# Mutations in a nanobody against a Pam3 plug gp18 domain-containing protein

The target was the cyanophage baseplate Pam3 plug gp18 domain-containing protein from Kingella, possibly a single domain of it.

Target sequence: MLALTLADANDFVIEAELDGAEYALHFAWNDENSYWALGLENADGVMQFEGLRICPNVDILAGLRYLDVPQGVLFCDGEPDRMAFVDERAQMIYAGADDVFV

Starting nanobody, numbered sequentially along the chain: QVQLQESGGGLVQAGGSLRLSCAASGGTVSTYSMGWFRQAPGKEREFVAASTRLMGRTYYADSVRGRFTISRDNAKNTVYLEMNSLKPEDTAVYYCAATRDDSFLRYGLSKFDFWGQGTQVTVSS

Structure prediction before any mutation:
Amino acid sequence: MLALTLADANDFVIEAELDGAEYALHFAWNDENSYWALGLENADGVMQFEGLRICPNVDILAGLRYLDVPQGVLFCDGEPDRMAFVDERAQMIYAGADDVFV
Amino acid sequence: QVQLQESGGGLVQAGGSLRLSCAASGGTVSTYSMGWFRQAPGKEREFVAASTRLMGRTYYADSVRGRFTISRDNAKNTVYLEMNSLKPEDTAVYYCAATRDDSFLRYGLSKFDFWGQGTQVTVSS
């Protein structure tokens, strides 16, 4: 499993190697409705999805694996309010395709 | 530990060009995200440009976009900042920096671990 290192900003991008492939993850805080929106770019710079609300403890990529996205499970451990990642009350976690979840 | 040394600073007229170099030793630039920062007297250090290690993408502060270009020469283990159309407002000490951190803030917040000593750029009107 991999915990992603996130930034203290309302809008940021991280680059990650997930299952041997490179992706750019776009995080944007929606202040009006109080949630983080997620977008994902593949290695070629092509946005696969954007504006996806991050909810806690769900398989974020469920139903999206027909796109060029990682084939494992991406989830948020904890409630993702604006400061939760900075305060380490929540974290984004990637479990590789070969990892086993209950 | 990677060590970084900037060079190529100097005095230049407004509208002129300058190329900064950042030579690395004790580490290989291709395994780091590399960035340029600057600090004018009495101001906070600010982000200028970055080249990421994983995807090889480049990012620029809005104030320099279209005028400055970051590049790498892996054979020389060196990173460059090509500065064109220089303005007096570009006058600052320029720093090269390196990190293996996977995150990058679009608007200049740095997670860079290793820093050079800086090189002075002065743009006269």

All structures and binding outcomes here are computed predictions, untested by experiment.

## Trial 1: Thr52Ser

Thr52Ser, in the nanobody's CDR2, improved predicted binding. The starting design could not be placed reliably on the target, whereas the mutant could, with Ser52 hydrogen bonding to target Glu15. Serine keeps threonine's hydroxyl without its methyl group, which may have eased the approach to the carboxylate. This design became the baseline.

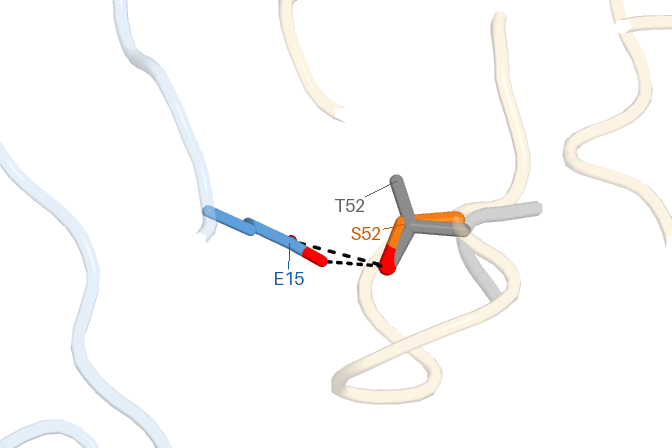
Thr52Ser beside target Glu15, with the old side chain gray, the new one orange and target residues blue. These views use one predicted model apiece and draw its polar contacts as dashes; the text counts only contacts that most of the models share.

## Trial 2: Met55Val

With Met55Val in CDR2, predicted binding was greatly reduced. Met55 had lain against target Glu15, Glu22, Tyr23 and Ala24, its backbone hydrogen bonding to Glu15. The mutant had no dependable binding position, perhaps because short, branched valine could not span that surface. Met55 was kept.

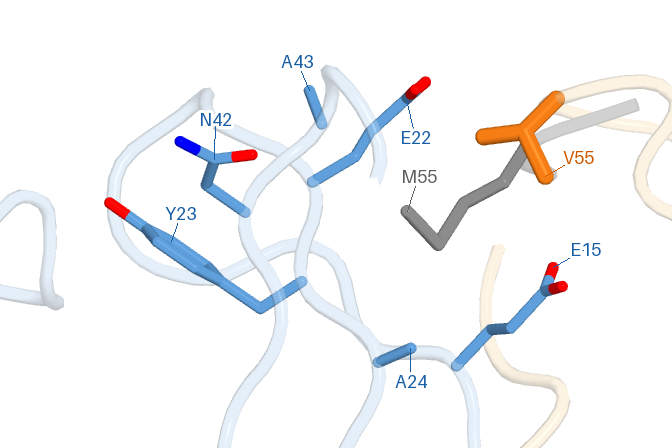
Met55Val laid onto the earlier design's pose, near target Glu15, Glu22, Tyr23 and Ala24.

## Trial 3: Tyr59Arg, Phe104Asp and Lys111Met

Together, Tyr59Arg, Phe104Asp and Lys111Met ranked lower than the baseline and were dropped. Tyr59 in CDR2 had rested on target Val13 and Glu15, hydrogen bonding to the latter. In CDR3, Phe104 had paired its backbone with target Val13 and leaned on Glu15, while Lys111 had bonded to the backbone of target Leu6. The mutant's placement was uncertain. Losing aromatic rings or adding negative charge near Glu15 could have contributed, but the mutations were not separated.

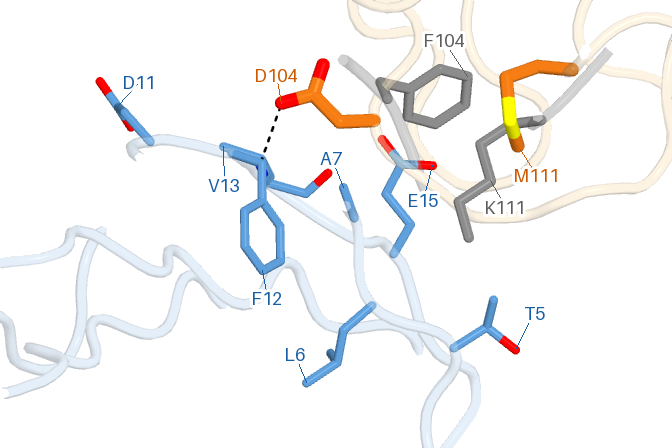
Phe104Asp and Lys111Met with target Leu6, Val13 and Glu15.

## Trial 4: Leu105Phe

Leu105Phe in CDR3 left predicted binding essentially unchanged. Leucine had sat against target Ala7 and Phe12, while phenylalanine made no lasting contact, suggesting that this hydrophobic packing contributed little. The baseline retained leucine.

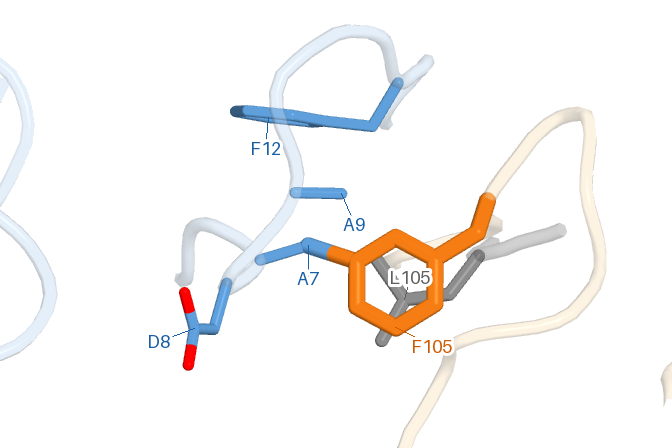
Leu105Phe near target Ala7 and Phe12.

## Trial 5: Ser52Ala, Asp101Arg and Leu105Thr

The predicted effect of Ser52Ala, Asp101Arg and Leu105Thr was strongly negative. Ser52 had bonded to target Glu15, Asp101 in CDR3 had grazed target Thr5, and Leu105 had met target Ala7 and Phe12. No convincing arrangement remained. Removing the hydroxyl at 52 was a plausible cause, though either CDR3 mutation could have shared the blame. None was kept.

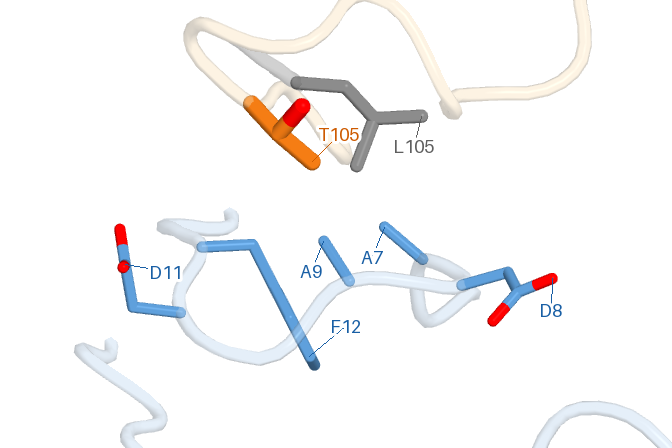
Leu105Thr near target Ala7, Asp11 and Phe12.

## Trial 6: Leu54Tyr, Arg57Tyr and Leu105Met

The design with Leu54Tyr, Arg57Tyr and Leu105Met was expected to be a much weaker binder. In CDR2, Leu54 had fitted against target Glu15, Ala16 and Glu22, and Arg57 had formed a salt bridge with target Glu41 and a hydrogen bond to the Asn42 backbone. Leu105 had touched target Ala7 and Phe12. The mutant could not be positioned reliably and was discarded. Added bulk at 54 and lost charge at 57 were both possible reasons.

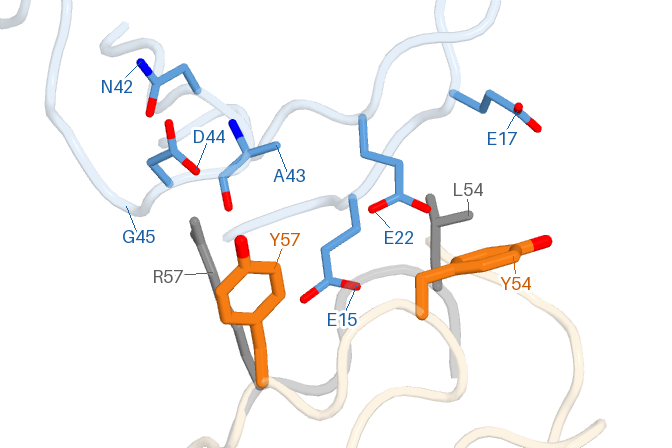
Leu54Tyr and Arg57Tyr laid onto the earlier design's pose, near target Glu15, Glu22 and Asn42.

## Trial 7: Arg57Tyr, Asp101Leu and Lys111Arg

Arg57Tyr, Asp101Leu and Lys111Arg made the modelled interface deteriorate sharply, so the baseline stood. These positions had supplied the salt bridge to target Glu41, a light touch on Thr5 and the bond to the Leu6 backbone. The mutant's orientation was unresolved. Uncharged Tyr57 was shared with the previous trial, which made it a suspect without isolating it.

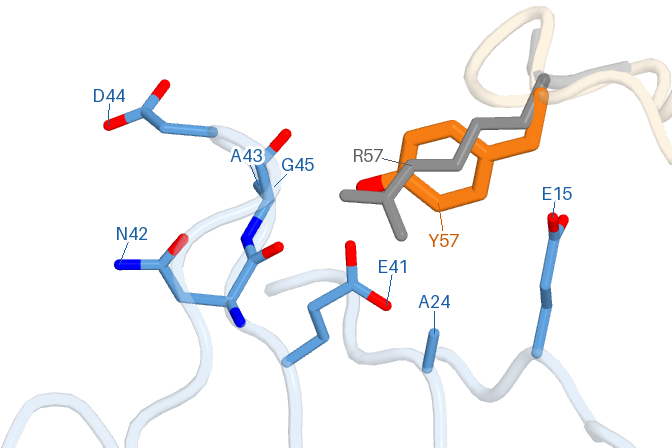
Arg57Tyr laid onto the earlier design's pose, near target Glu41, Asn42 and Ala43.

## Trial 8: Leu54Phe

On its own, Leu54Phe ranked far lower and was not kept. Leucine's fit against target Glu15, Ala16 and Glu22 gave way to an uncertain complex. Phenylalanine is also hydrophobic, so shape was the likelier problem: a broad, rigid ring may not fit here, which would also apply to tyrosine.

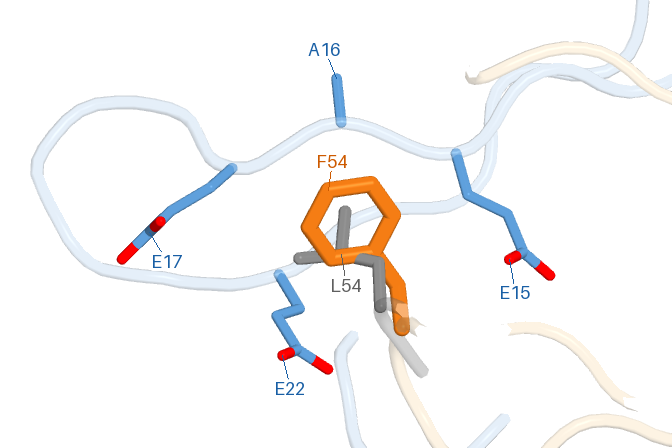
Leu54Phe among target Glu15, Ala16, Glu17 and Glu22.

## Trial 9: Met55Ile

Met55Ile sharply reduced predicted binding. Methionine's contacts with target Glu15 and Glu22 through Ala24 were replaced by no trustworthy arrangement. Isoleucine is similar in size but, like valine, branches next to the backbone, suggesting that this site suited a slender, flexible chain. The baseline was unaltered.

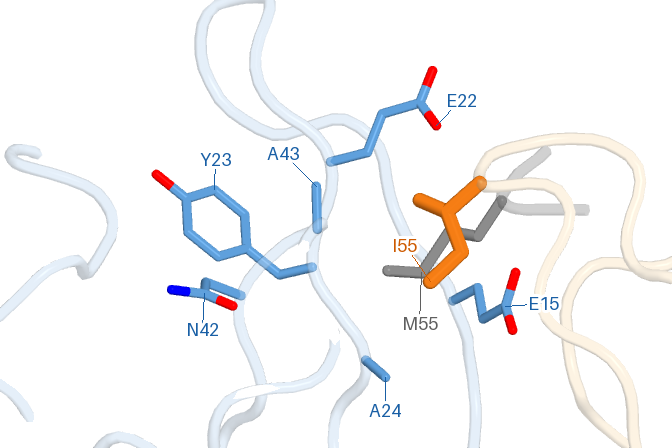
Met55Ile near target Glu15, Glu22, Tyr23 and Ala24.

## Trial 10: Arg57Leu

Arg57Leu alone had a large negative predicted effect and was dropped. Leucine could reproduce neither arginine's salt bridge to target Glu41 nor its bond to the Asn42 backbone, and the nanobody's placement became doubtful. Position 57 appeared to need a charged, hydrogen-donating tip.

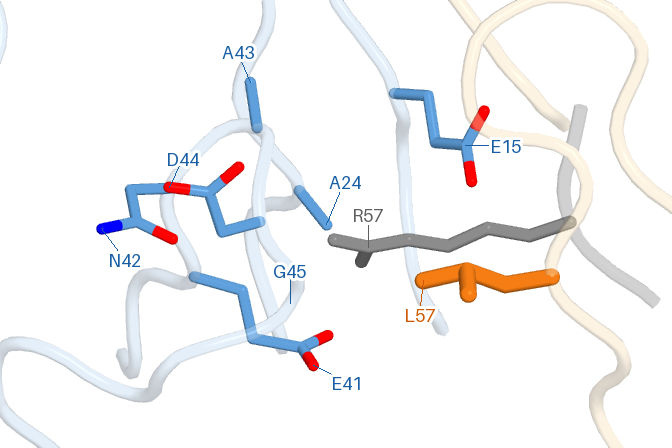
Arg57Leu near target Glu41, Asn42 and Ala43.

## Trial 11: Leu105Pro

The modelled interface improved with Leu105Pro, which joined the baseline. Where leucine had pressed against target Ala7 and Phe12, proline only brushed Ala7, Ala9, Asp11 and Phe12. However, the neighbouring nanobody residue Arg106 gained a backbone-to-backbone hydrogen bond with target Asp11. Proline restricts backbone rotation and may have held CDR3 in a shape suited to pairing with the target strand.

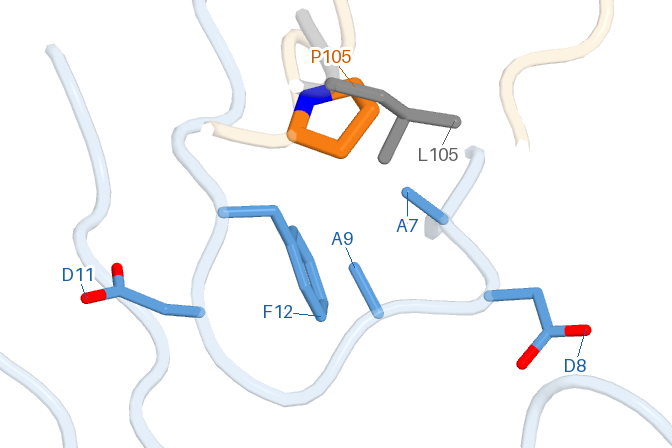
Leu105Pro near target Ala7, Ala9, Asp11 and Phe12.

## Trial 12: Met55Lys

Met55Lys was expected to give a far weaker binder, and methionine stayed. The contacts with target Glu15, Glu22, Tyr23 and Ala24 could no longer be modelled reliably. Lysine is unbranched and opposite in charge to the nearby glutamates, yet that was insufficient. The site seemed to require an uncharged, hydrophobic chain as well as flexibility.

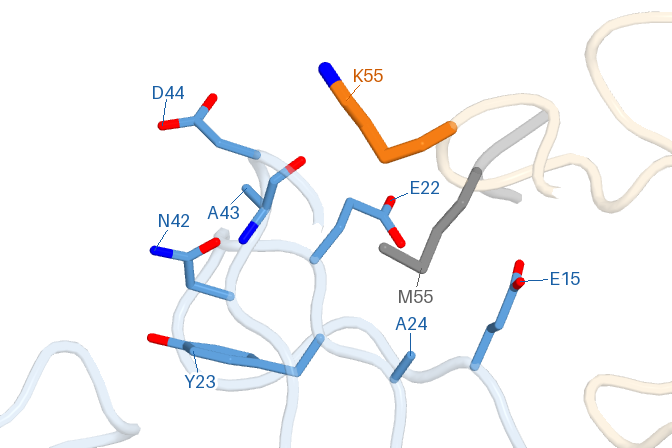
Met55Lys near target Glu15, Glu22, Tyr23 and Ala24.

## Trial 13: Ser52Gly, Arg106Ile and Leu109Arg

Predicted binding fell steeply with Ser52Gly, Arg106Ile and Leu109Arg. Ser52 had bonded to target Glu15, Arg106 had held target Asp11 through both backbone pairing and a salt bridge, and Leu109 in CDR3 had skimmed target Asp8. The mutant lacked a credible placement and was set aside. Losing either the hydroxyl at 52 or the charge at 106 might explain this, but individual effects were unknown.

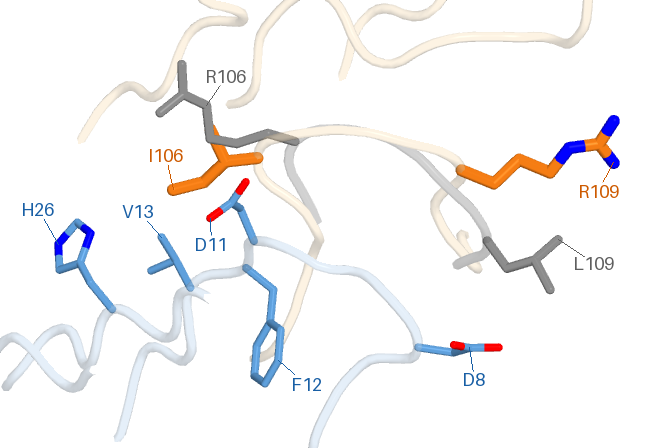
Arg106Ile and Leu109Arg near target Asp8, Asp11 and Val13.

## Trial 14: Arg57Pro

Arg57Pro ranked far below the baseline and was not adopted. Arginine had been reaching target Glu41 and the backbone of Asn42 and Ala43, while the mutant had no well-defined position. Like leucine and tyrosine, proline cannot form the salt bridge, and it may also have distorted CDR2.

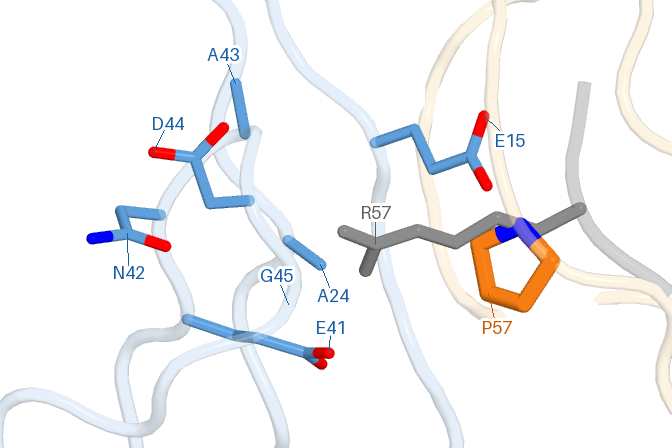
Arg57Pro laid onto the earlier design's pose, near target Glu41, Asn42 and Ala43.

## Trial 15: Leu109Met

Leu109Met had a roughly neutral predicted effect. Leucine's marginal contact with target Asp8 disappeared with methionine at no apparent cost, as might be expected at the rim of an interface. Leu109 remained in the baseline.

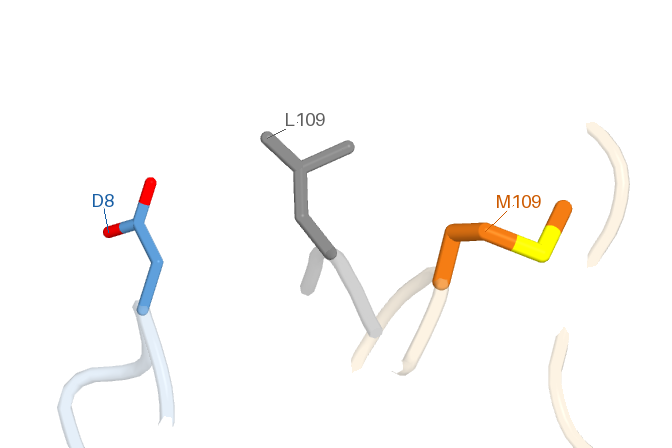
Leu109Met beside target Asp8.

## Trial 16: Leu109Ile

Leu109Ile ranked about level with the baseline and was not carried forward. Isoleucine grazed target Asp8 just as leucine had. Exchanging hydrophobic side chains probably offered little beside a lightly contacted carboxylate.

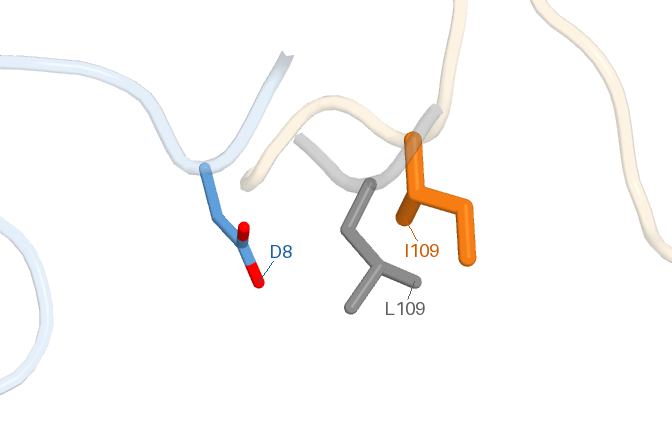
Leu109Ile beside target Asp8.

## Trial 17: Ser33Asn, Arg57Lys and Arg100Leu

Ser33Asn, Arg57Lys and Arg100Leu greatly improved predicted binding, and all three entered the baseline. Lys57 kept the salt bridge to target Glu41 but not arginine's bonds to the Asn42 and Ala43 backbone, suggesting that charge was the essential feature. Positions 33 in CDR1 and 100 in CDR3 had no persistent target contact before or after, and nanobody Ser103 lost its packing against target Ile14. The contacts did not explain the gain, and no single mutation could be credited.

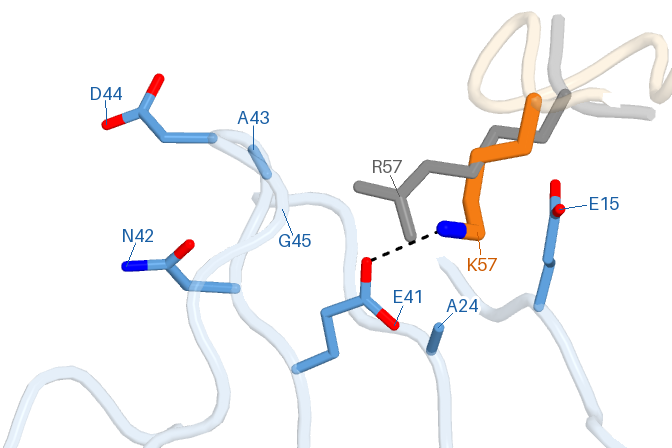
Arg57Lys near target Glu41, Asn42 and Ala43.

## Trial 18: Ser103Thr

With Ser103Thr in CDR3, the modelled interface deteriorated. Serine had only lightly touched target Thr5, Ala7, Val13 and Ile14, whereas threonine bonded to the Thr5 backbone and packed against Ala7 and Phe12. These closer contacts did not account for the decline, although the extra methyl group might have shifted the loop. Serine was retained.

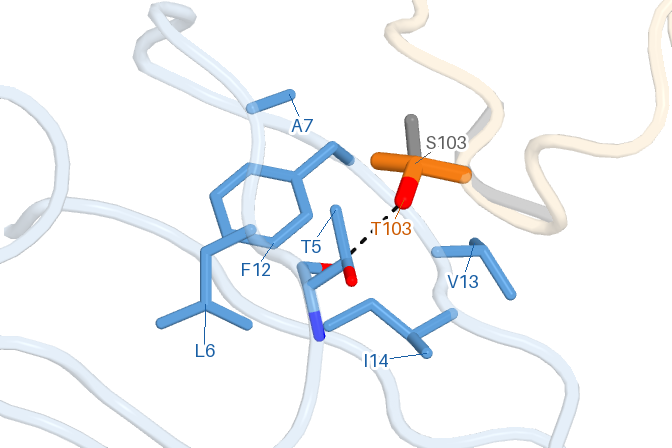
Ser103Thr among target Thr5, Ala7, Phe12, Val13 and Ile14.

## The resulting design

The best design came from trial 17 and carried Ser33Asn, Thr52Ser, Arg57Lys, Arg100Leu and Leu105Pro. It ranked far higher than the start, and its interface was predicted with moderate confidence.

Final nanobody sequence: QVQLQESGGGLVQAGGSLRLSCAASGGTVSTYNMGWFRQAPGKEREFVAASSRLMGKTYYADSVRGRFTISRDNAKNTVYLEMNSLKPEDTAVYYCAATLDDSFPRYGLSKFDFWGQGTQVTVSS

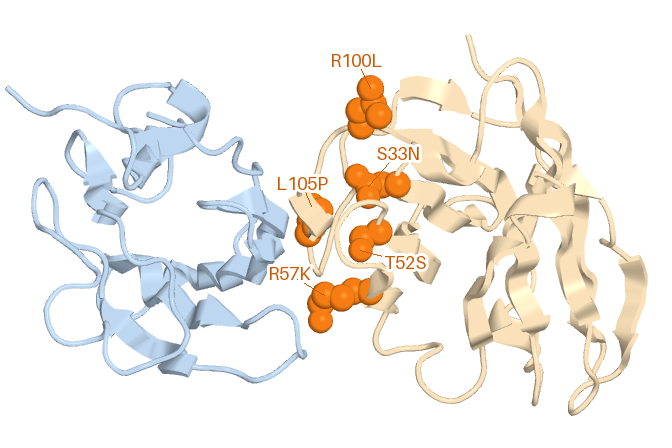
The final complex, with the target pale blue, the nanobody pale orange and side chains differing from the start as orange spheres.

## What the predictions favor for this target

The predictions favor a CDR3 that runs along the target's strand, with the backbones of nanobody Asp102, Phe104 and Arg106 paired to target Glu15, Val13 and Asp11, respectively. Arg106 adds a salt bridge to Asp11. Proline at 105 appears to support this pairing, and serine is preferred to threonine at 103.

In CDR2, they favor hydroxyl groups from Ser52 and Tyr59 directed at target Glu15, although Tyr59 was never varied alone. Leu54 and a flexible, hydrophobic Met55 cover the surface from target Glu15 to Ala24. Position 57 needs a positive side chain facing target Glu41, with lysine present in the best design. Asn33 and Leu100 accompanied that lysine, but their roles are unknown.

The predictions argue against aromatic rings at 54, valine, isoleucine or lysine at 55, and uncharged residues at 57. Combinations that removed the hydroxyl at 52 also fared poorly, while hydrophobic swaps at 109 made little difference.